# Minibinder variants against an SH3 domain-containing protein

The target was an SH3 domain-containing protein from Chromobacteriaceae.

Target sequence: MKWPVLLTGLLIMTACTPTVKKVVATKQVDIYKEPIDGTSELAFTVQAGDVCTFIDEQQNKVYLFKKVNCDGRLGWTPDWADFDG

Starting binder sequence: SSEFVAFEIDEAIAELAELERRGEDDKVVRKRLKSFVEENHPRLSDDEIKVVIAVLKFWAEAYEASGDPELLHRMLLARQFEREFRKELRRRAA

Structure prediction before any mutation:
Amino acid sequence: MKWPVLLTGLLIMTACTPTVKKVVATKQVDIYKEPIDGTSELAFTVQAGDVCTFIDEQQNKVYLFKKVNCDGRLGWTPDWADFDG
Amino acid sequence: SSEFVAFEIDEAIAELAELERRGEDDKVVRKRLKSFVEENHPRLSDDEIKVVIAVLKFWAEAYEASGDPELLHRMLLARQFEREFRKELRRRAA
Repeated sequence: MKWPVLLTGLLIMTACTPTVKKVVATKQVDIYKEPIDGTSELAFTVQAGDVCTFIDEQQNKVYLFKKVNCDGRLGWTPDWADFDG
Repeated sequence: SSEFVAFEIDEAIAELAELERRGEDDKVVRKRLKSFVEENHPRLSDDEIKVVIAVLKFWAEAYEASGDPELLHRMLLARQFEREFRKELRRRAA
């Protein structure tokens, strides 16, 4: 559906946002300030059972990083395999 | 043996890359990758895990060097498997 069709008065189509999925950590996961390997500073740590949302991703030449939002705390992790959901 | 596990990882990488190409839910890929690692590391000594890591690193570098965008998913999966086995070695050393 193109945007111009939506201008005929059907706002529901403009609410088609990407589905945001909640994920749950299955173990302790370190979350970093930047999506880089080697030197990124730890932003925070989540524990098993903590709920987060994957909100972005960025590949570097080594890893795919997922950006997470965990109760408003933001950071990046290459340990996305340690999340269920 | 490390050779059998490395061979099975190569097949898993091909399978998981295909699932990603078909647009399968990211959850399926995450679960299969994690389950494979959890099923196999108990059968491997530290030295055997180091061999698996070296093979995974070699494959990831080969996929990257090819420059083929079709192999990008394979490269990233190889790197992710390598990371998981490195985490297991660190756990054993703790």

All structures and binding effects described here were predicted by computation, and none was measured experimentally.

## 1. Q80V

Q80V, in the binder's fourth helix, was predicted to impair binding severely. Gln80 had hydrogen-bonded to the backbone of target Pro78 and packed against target Trp80, whereas the valine variant could not be placed reliably on the target. Valine is shorter and its side chain cannot form hydrogen bonds, which may explain the loss. The starting design was kept.

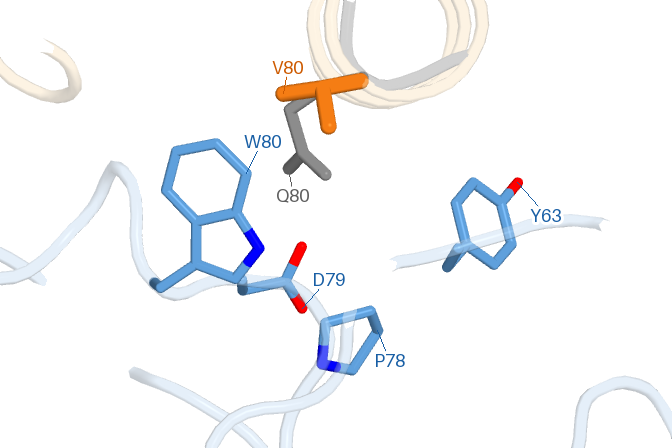
Q80V overlaid on the earlier pose near target Pro78 and Trp80, with the old side chain gray, the new one orange and target residues blue. Throughout, dashed lines are the polar contacts of just the one model drawn; the text goes by what most predictions agree on, which may be fewer bonds.

## 2. R30Y

In the second helix, R30Y was also predicted to impair binding greatly. Binder Arg30 had rested against target Phe54 and Trp80 while hydrogen-bonding to the backbone of target Phe83 and Gly85. No dependable pose emerged with tyrosine. Its ring offers a packing surface, but probably could not reproduce arginine's flexible reach and spread of hydrogen-bond donors.

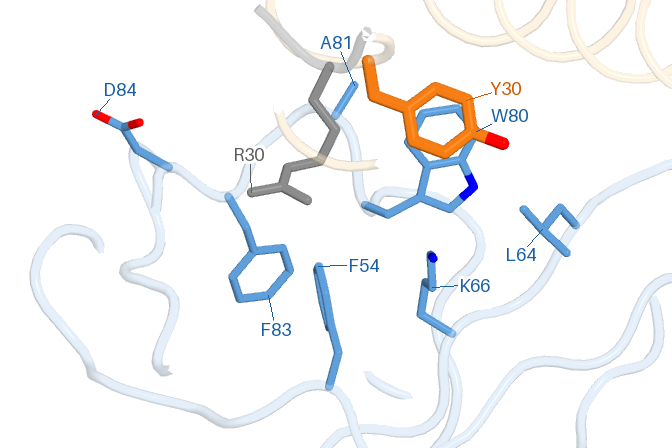
R30Y superimposed on the earlier pose, with target Phe54, Trp80 and Phe83.

## 3. K87N

A large predicted impairment of binding followed from K87N in helix 4. Binder Lys87 had lain against target Asp79 and formed salt bridges with both it and target Asp82. With the short, neutral asparagine, the binder's position became uncertain, suggesting that this acidic patch needed a positive charge on a long side chain.

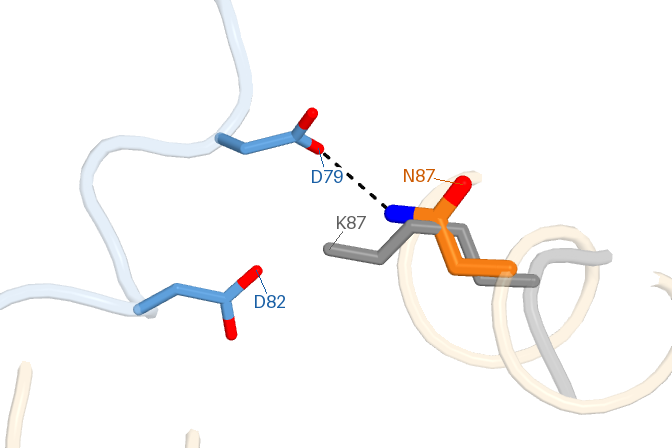
K87N beside target Asp79 and Asp82.

## 4. Q80Y

Q80Y put an aromatic ring into helix 4 and was predicted to impair binding sharply. No convincing complex replaced the one in which glutamine touched target Trp80 and the Pro78 backbone. Since both valine and tyrosine fared badly, the site seemed to prefer a slender amide to either a branched or a bulky group.

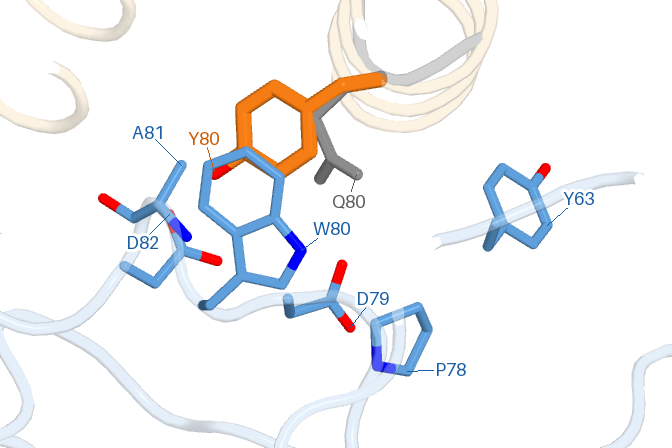
Q80Y laid onto the earlier pose among target Tyr63, Pro78, Asp79 and Trp80.

## 5. R30S

Shortening the helix 2 arginine with R30S was predicted to impair binding, though less drastically than tyrosine had. The pose was again unresolved. Serine can hydrogen-bond, but is probably too small to span target Phe54, Trp80 and the C-terminal backbone as arginine did. The contacts did not reveal why it cost less than tyrosine.

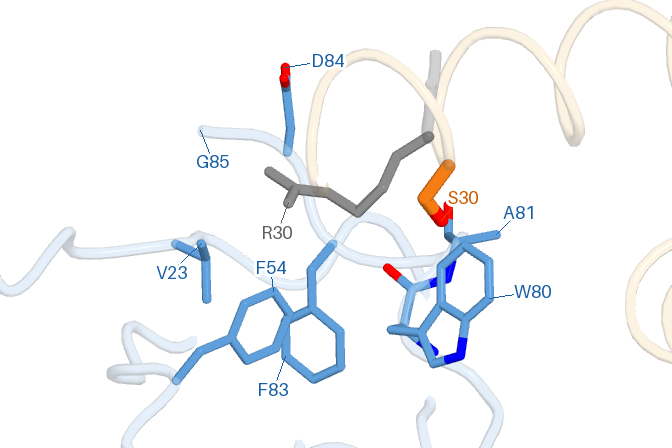
R30S overlaid on the earlier pose near target Phe54, Trp80, Phe83 and Gly85.

## 6. K27T

The helix 2 substitution K27T was predicted to impair binding heavily. Binder Lys27 had only leaned on Gly85, the target's last residue, yet threonine left no trustworthy pose. That modest contact does not explain so large an effect, although losing a positive charge near the target's acidic end, or putting a β-branched residue in a helix, could have contributed.

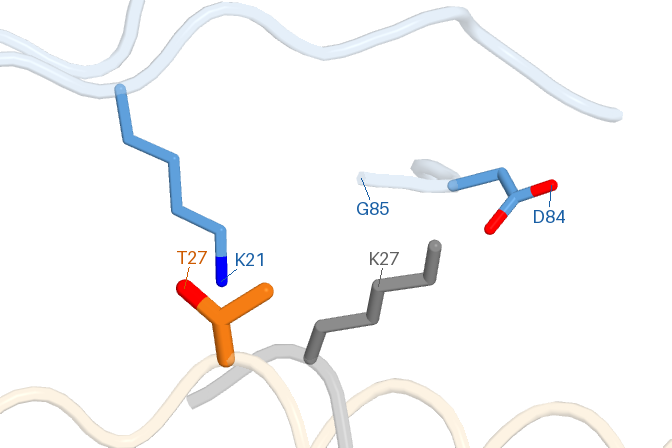
K27T with target Lys21, Asp84 and Gly85.

## 7. R83K

R83K preserved a positive charge in helix 4 but was predicted to impair binding severely. Binder Arg83 had packed against target Tyr63 and Pro78 and paired with target Asp79; the lysine variant had no well-defined placement. Charge alone was apparently insufficient, perhaps because arginine's flat guanidinium group can pack and form a salt bridge at once. The start remained the best design so far.

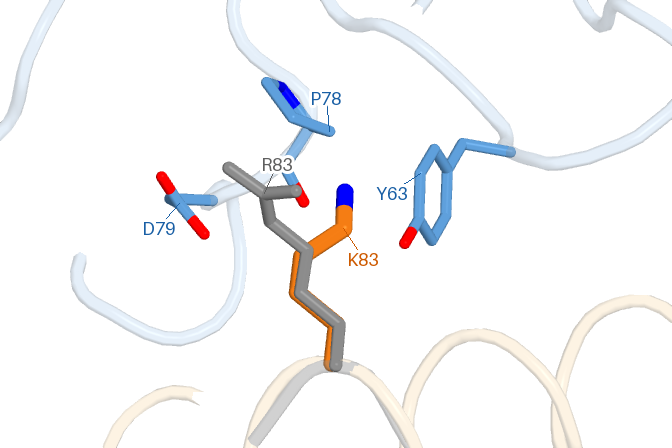
R83K superimposed on the earlier pose beside target Tyr63, Pro78 and Asp79.

## 8. D26E

Lengthening an acidic side chain in helix 2 with D26E was predicted to improve binding. Binder Asp26 had formed a salt bridge with target Lys66, whereas Glu26 lay against target Trp80 in a shifted pose. Binder Lys27 left target Gly85 to pack against target Trp80 and Ala81 and hydrogen-bond to the Phe83 backbone. The shift also separated binder Asp25 from target Lys21, and binder Arg30 from target Phe54.

The extra methylene may have helped helix 2 settle around the tryptophan, so the benefit plausibly came from the whole rearrangement. This variant became the best design so far.

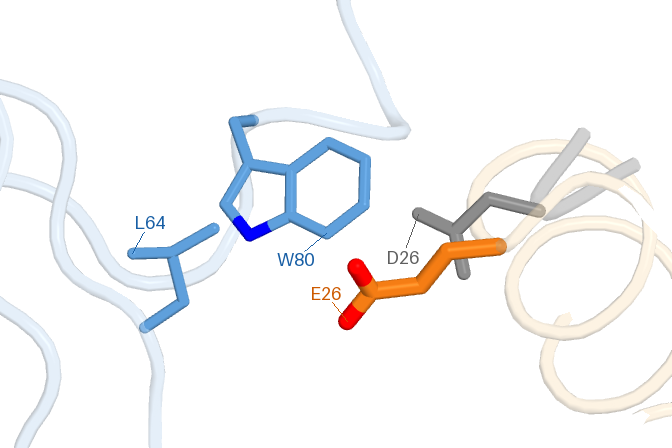
D26E near target Leu64 and Trp80, with the old binder laid onto the new pose.

## 9. K27G

Added to the D26E design, K27G was predicted to impair binding. Besides its contacts with target Trp80, Ala81 and Phe83, binder Lys27 had formed a salt bridge with target Asp84. Glycine only grazed target Lys21 and Gly85, and the pose moved.

Binder Glu26 left target Trp80 for Lys66, coming close to the like-charged target Glu57. Binder Asp25 regained target Lys21, while binder Lys34 lost its salt bridge to target Asp79 and its packing against Asp82. The lysine at position 27 thus appeared to hold the newer arrangement in place, and it was retained.

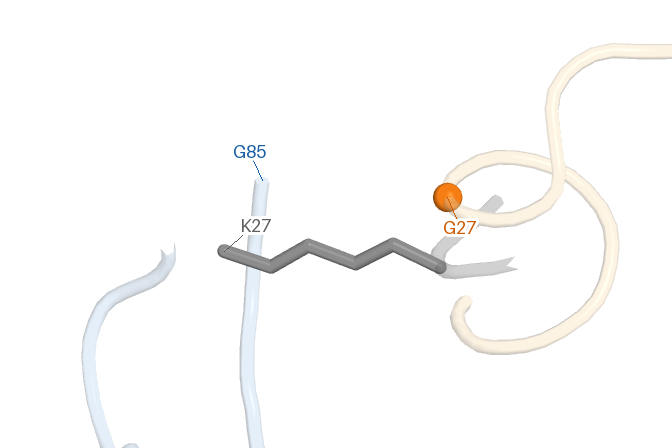
K27G near target Gly85, with the old binder laid onto the new pose.

## 10. L72F

Binding was predicted to improve with L72F in helix 4. In the D26E design, binder Leu72 had no consistent partner on the target, but phenylalanine reached target Lys61. The larger ring probably offered a surface for the lysine's hydrocarbon stem. The best design so far now carried D26E+L72F.

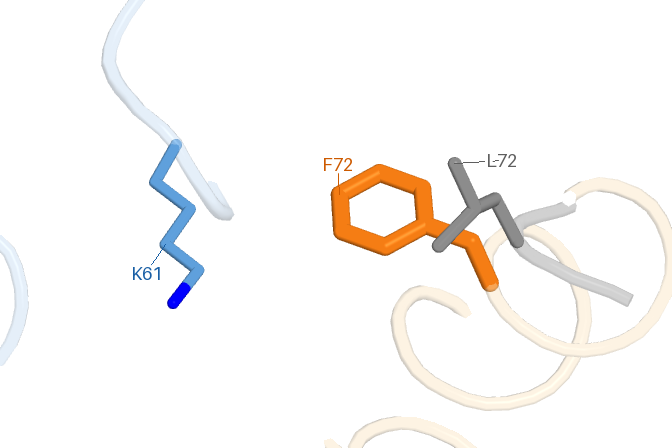
L72F next to target Lys61.

## 11. K31F

K31F, in helix 2, was predicted to impair binding greatly relative to D26E+L72F. Binder Lys31 had formed a salt bridge with target Asp84, and without it the complex could not be modelled with confidence. A nonpolar ring likely made a poor neighbour for that carboxylate.

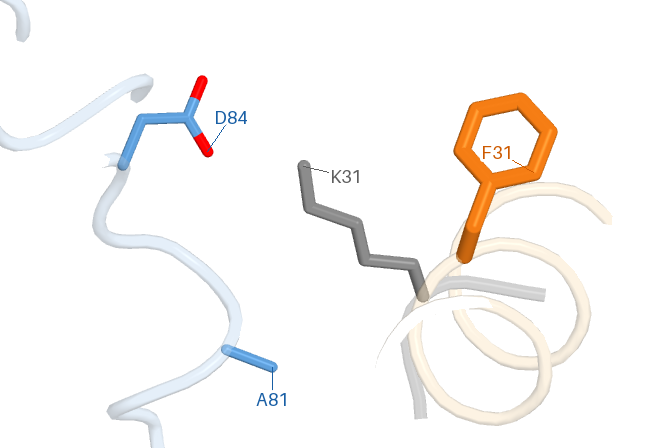
K31F overlaid on the earlier pose beside target Ala81 and Asp84.

## 12. K27L

With K27L, the predicted impairment of binding was again large. No reliable pose remained to show whether leucine kept the helix 2 packing against target Trp80 and Ala81. Leucine suits helices well, so a likelier problem was that its side chain could neither hydrogen-bond to the target's Phe83 backbone nor pair with Asp84.

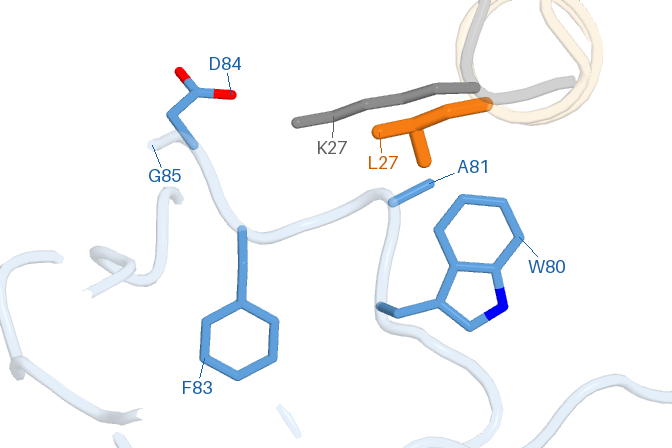
K27L laid onto the earlier pose with target Trp80, Ala81, Phe83 and Asp84.

## 13. K27F

At the same binder position, K27F was predicted to impair binding. Phenylalanine preserved the packing against target Trp80 and Ala81 but lost the polar links to target Phe83 and Asp84. Binder Lys31 also lost its salt bridge to Asp84, and a new hydrogen bond from binder Gln80 to the target's Val62 backbone did not make up the difference. Together with the threonine, glycine and leucine variants, this suggested that lysine's charged tip mattered as well as its stem.

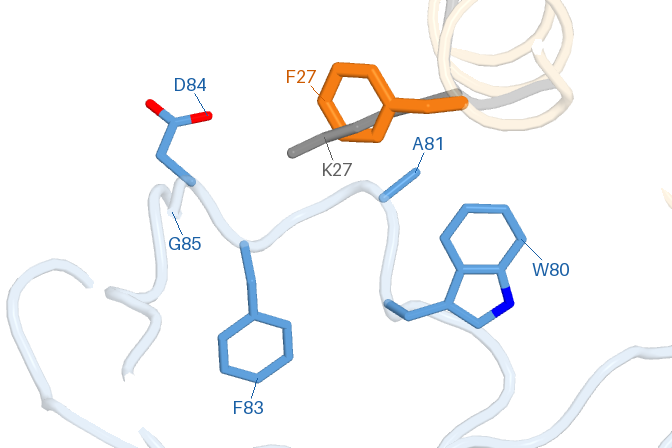
K27F among target Trp80, Ala81, Phe83 and Asp84.

## 14. R83M

R83M was predicted to impair binding profoundly. The helix 4 arginine had still engaged target Tyr63, Pro78 and Asp79, and methionine left the binder without a credible placement. Methionine offers a long chain without charge, while lysine had offered charge without the planar head. Both results pointed to a need for the guanidinium group itself.

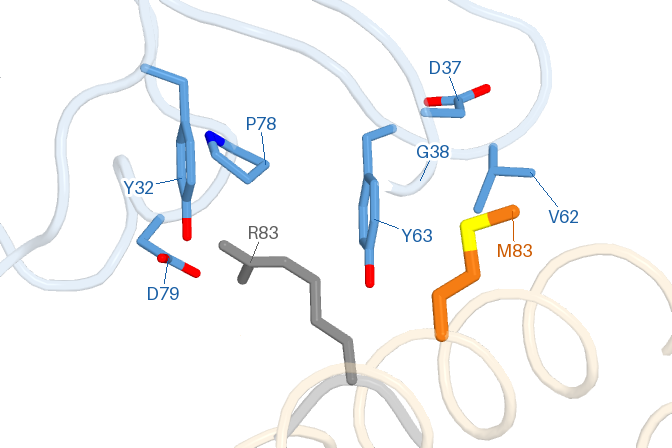
R83M with target Tyr63, Pro78, Asp79 and surrounding residues.

## 15. Q80I

The prediction for Q80I was impaired binding. In the best design so far, binder Gln80 on helix 4 packed against target Tyr63, and isoleucine did likewise, so the contacts did not explain the result. Like valine and tyrosine, isoleucine may have lacked a useful combination of flexibility and polarity. D26E+L72F stayed in place.

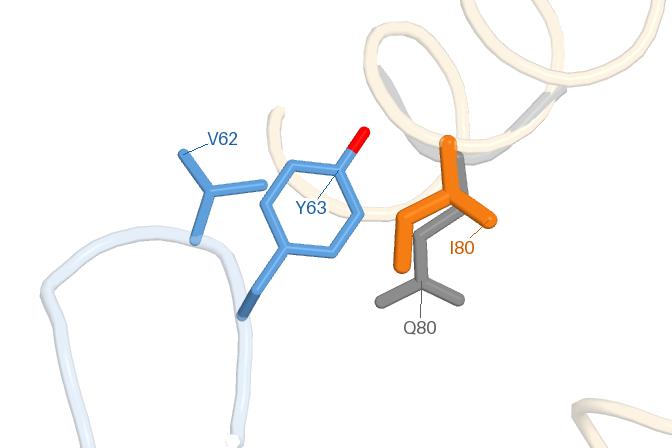
Q80I beside target Val62 and Tyr63.

## 16. L76I

Exchanging one isomer for another in helix 4, L76I was predicted to improve binding. Both side chains packed against target Val62, but with isoleucine, binder Gln80 gained a hydrogen bond to the Val62 backbone. The altered branching may have adjusted how the helix sat against this loop. That bond had also appeared with K27F, so it did not guarantee a gain by itself. L76I was carried forward.

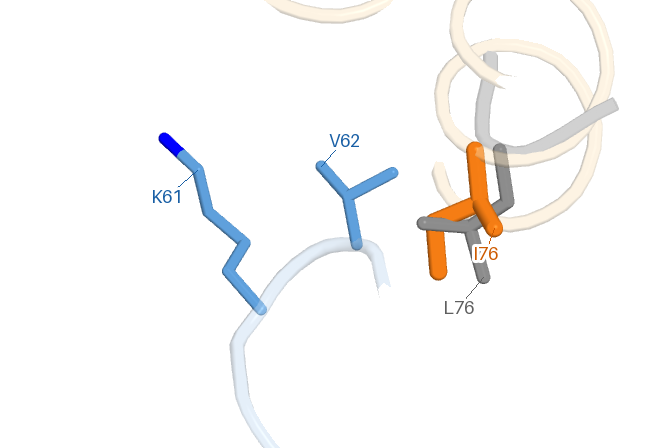
L76I near target Lys61 and Val62.

## The final design and what the target wants

The best design overall carried D26E+L72F+L76I and was predicted to bind far better than the start.

Final binder sequence: SSEFVAFEIDEAIAELAELERRGEDEKVVRKRLKSFVEENHPRLSDDEIKVVIAVLKFWAEAYEASGDPELFHRMILARQFEREFRKELRRRAA

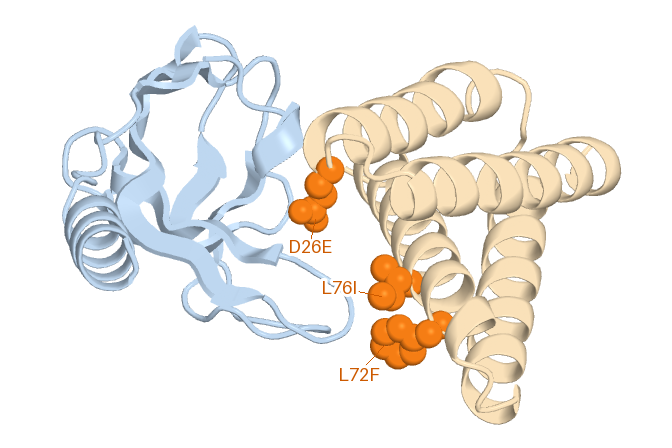
The final complex, with the target pale blue, the binder pale orange and the side chains changed by D26E+L72F+L76I shown as orange spheres.

The predictions favored long, mostly positive side chains facing the target's acidic C-terminal region. On binder helix 2, Glu26, Lys27 and Arg30 gathered around target Trp80, with the latter two hydrogen-bonding to the target backbone at Phe83 and Pro78, respectively. Binder Lys31 paired with target Asp84, and binder Lys34 with target Asp79 and Asp82. From helix 4, Arg83 and Lys87 also engaged target Asp79, with the arginine lying against target Tyr63 and Pro78.

Along the target's Lys61–Tyr63 loop, the predictions favored an aromatic ring at binder position 72, isoleucine at 76 and glutamine at 80. Binder Glu64, Met75 and Arg79 also contacted this loop, although, like Lys34, they were never varied.

The changes to avoid, by these predictions, were removing the positive side chains at binder positions 27, 30, 31, 83 or 87, treating lysine as equivalent to Arg83, and replacing Gln80 with a branched or aromatic residue. The favored substitutions refined length and shape while preserving the binder's charges and its hydrogen-bonding side chains.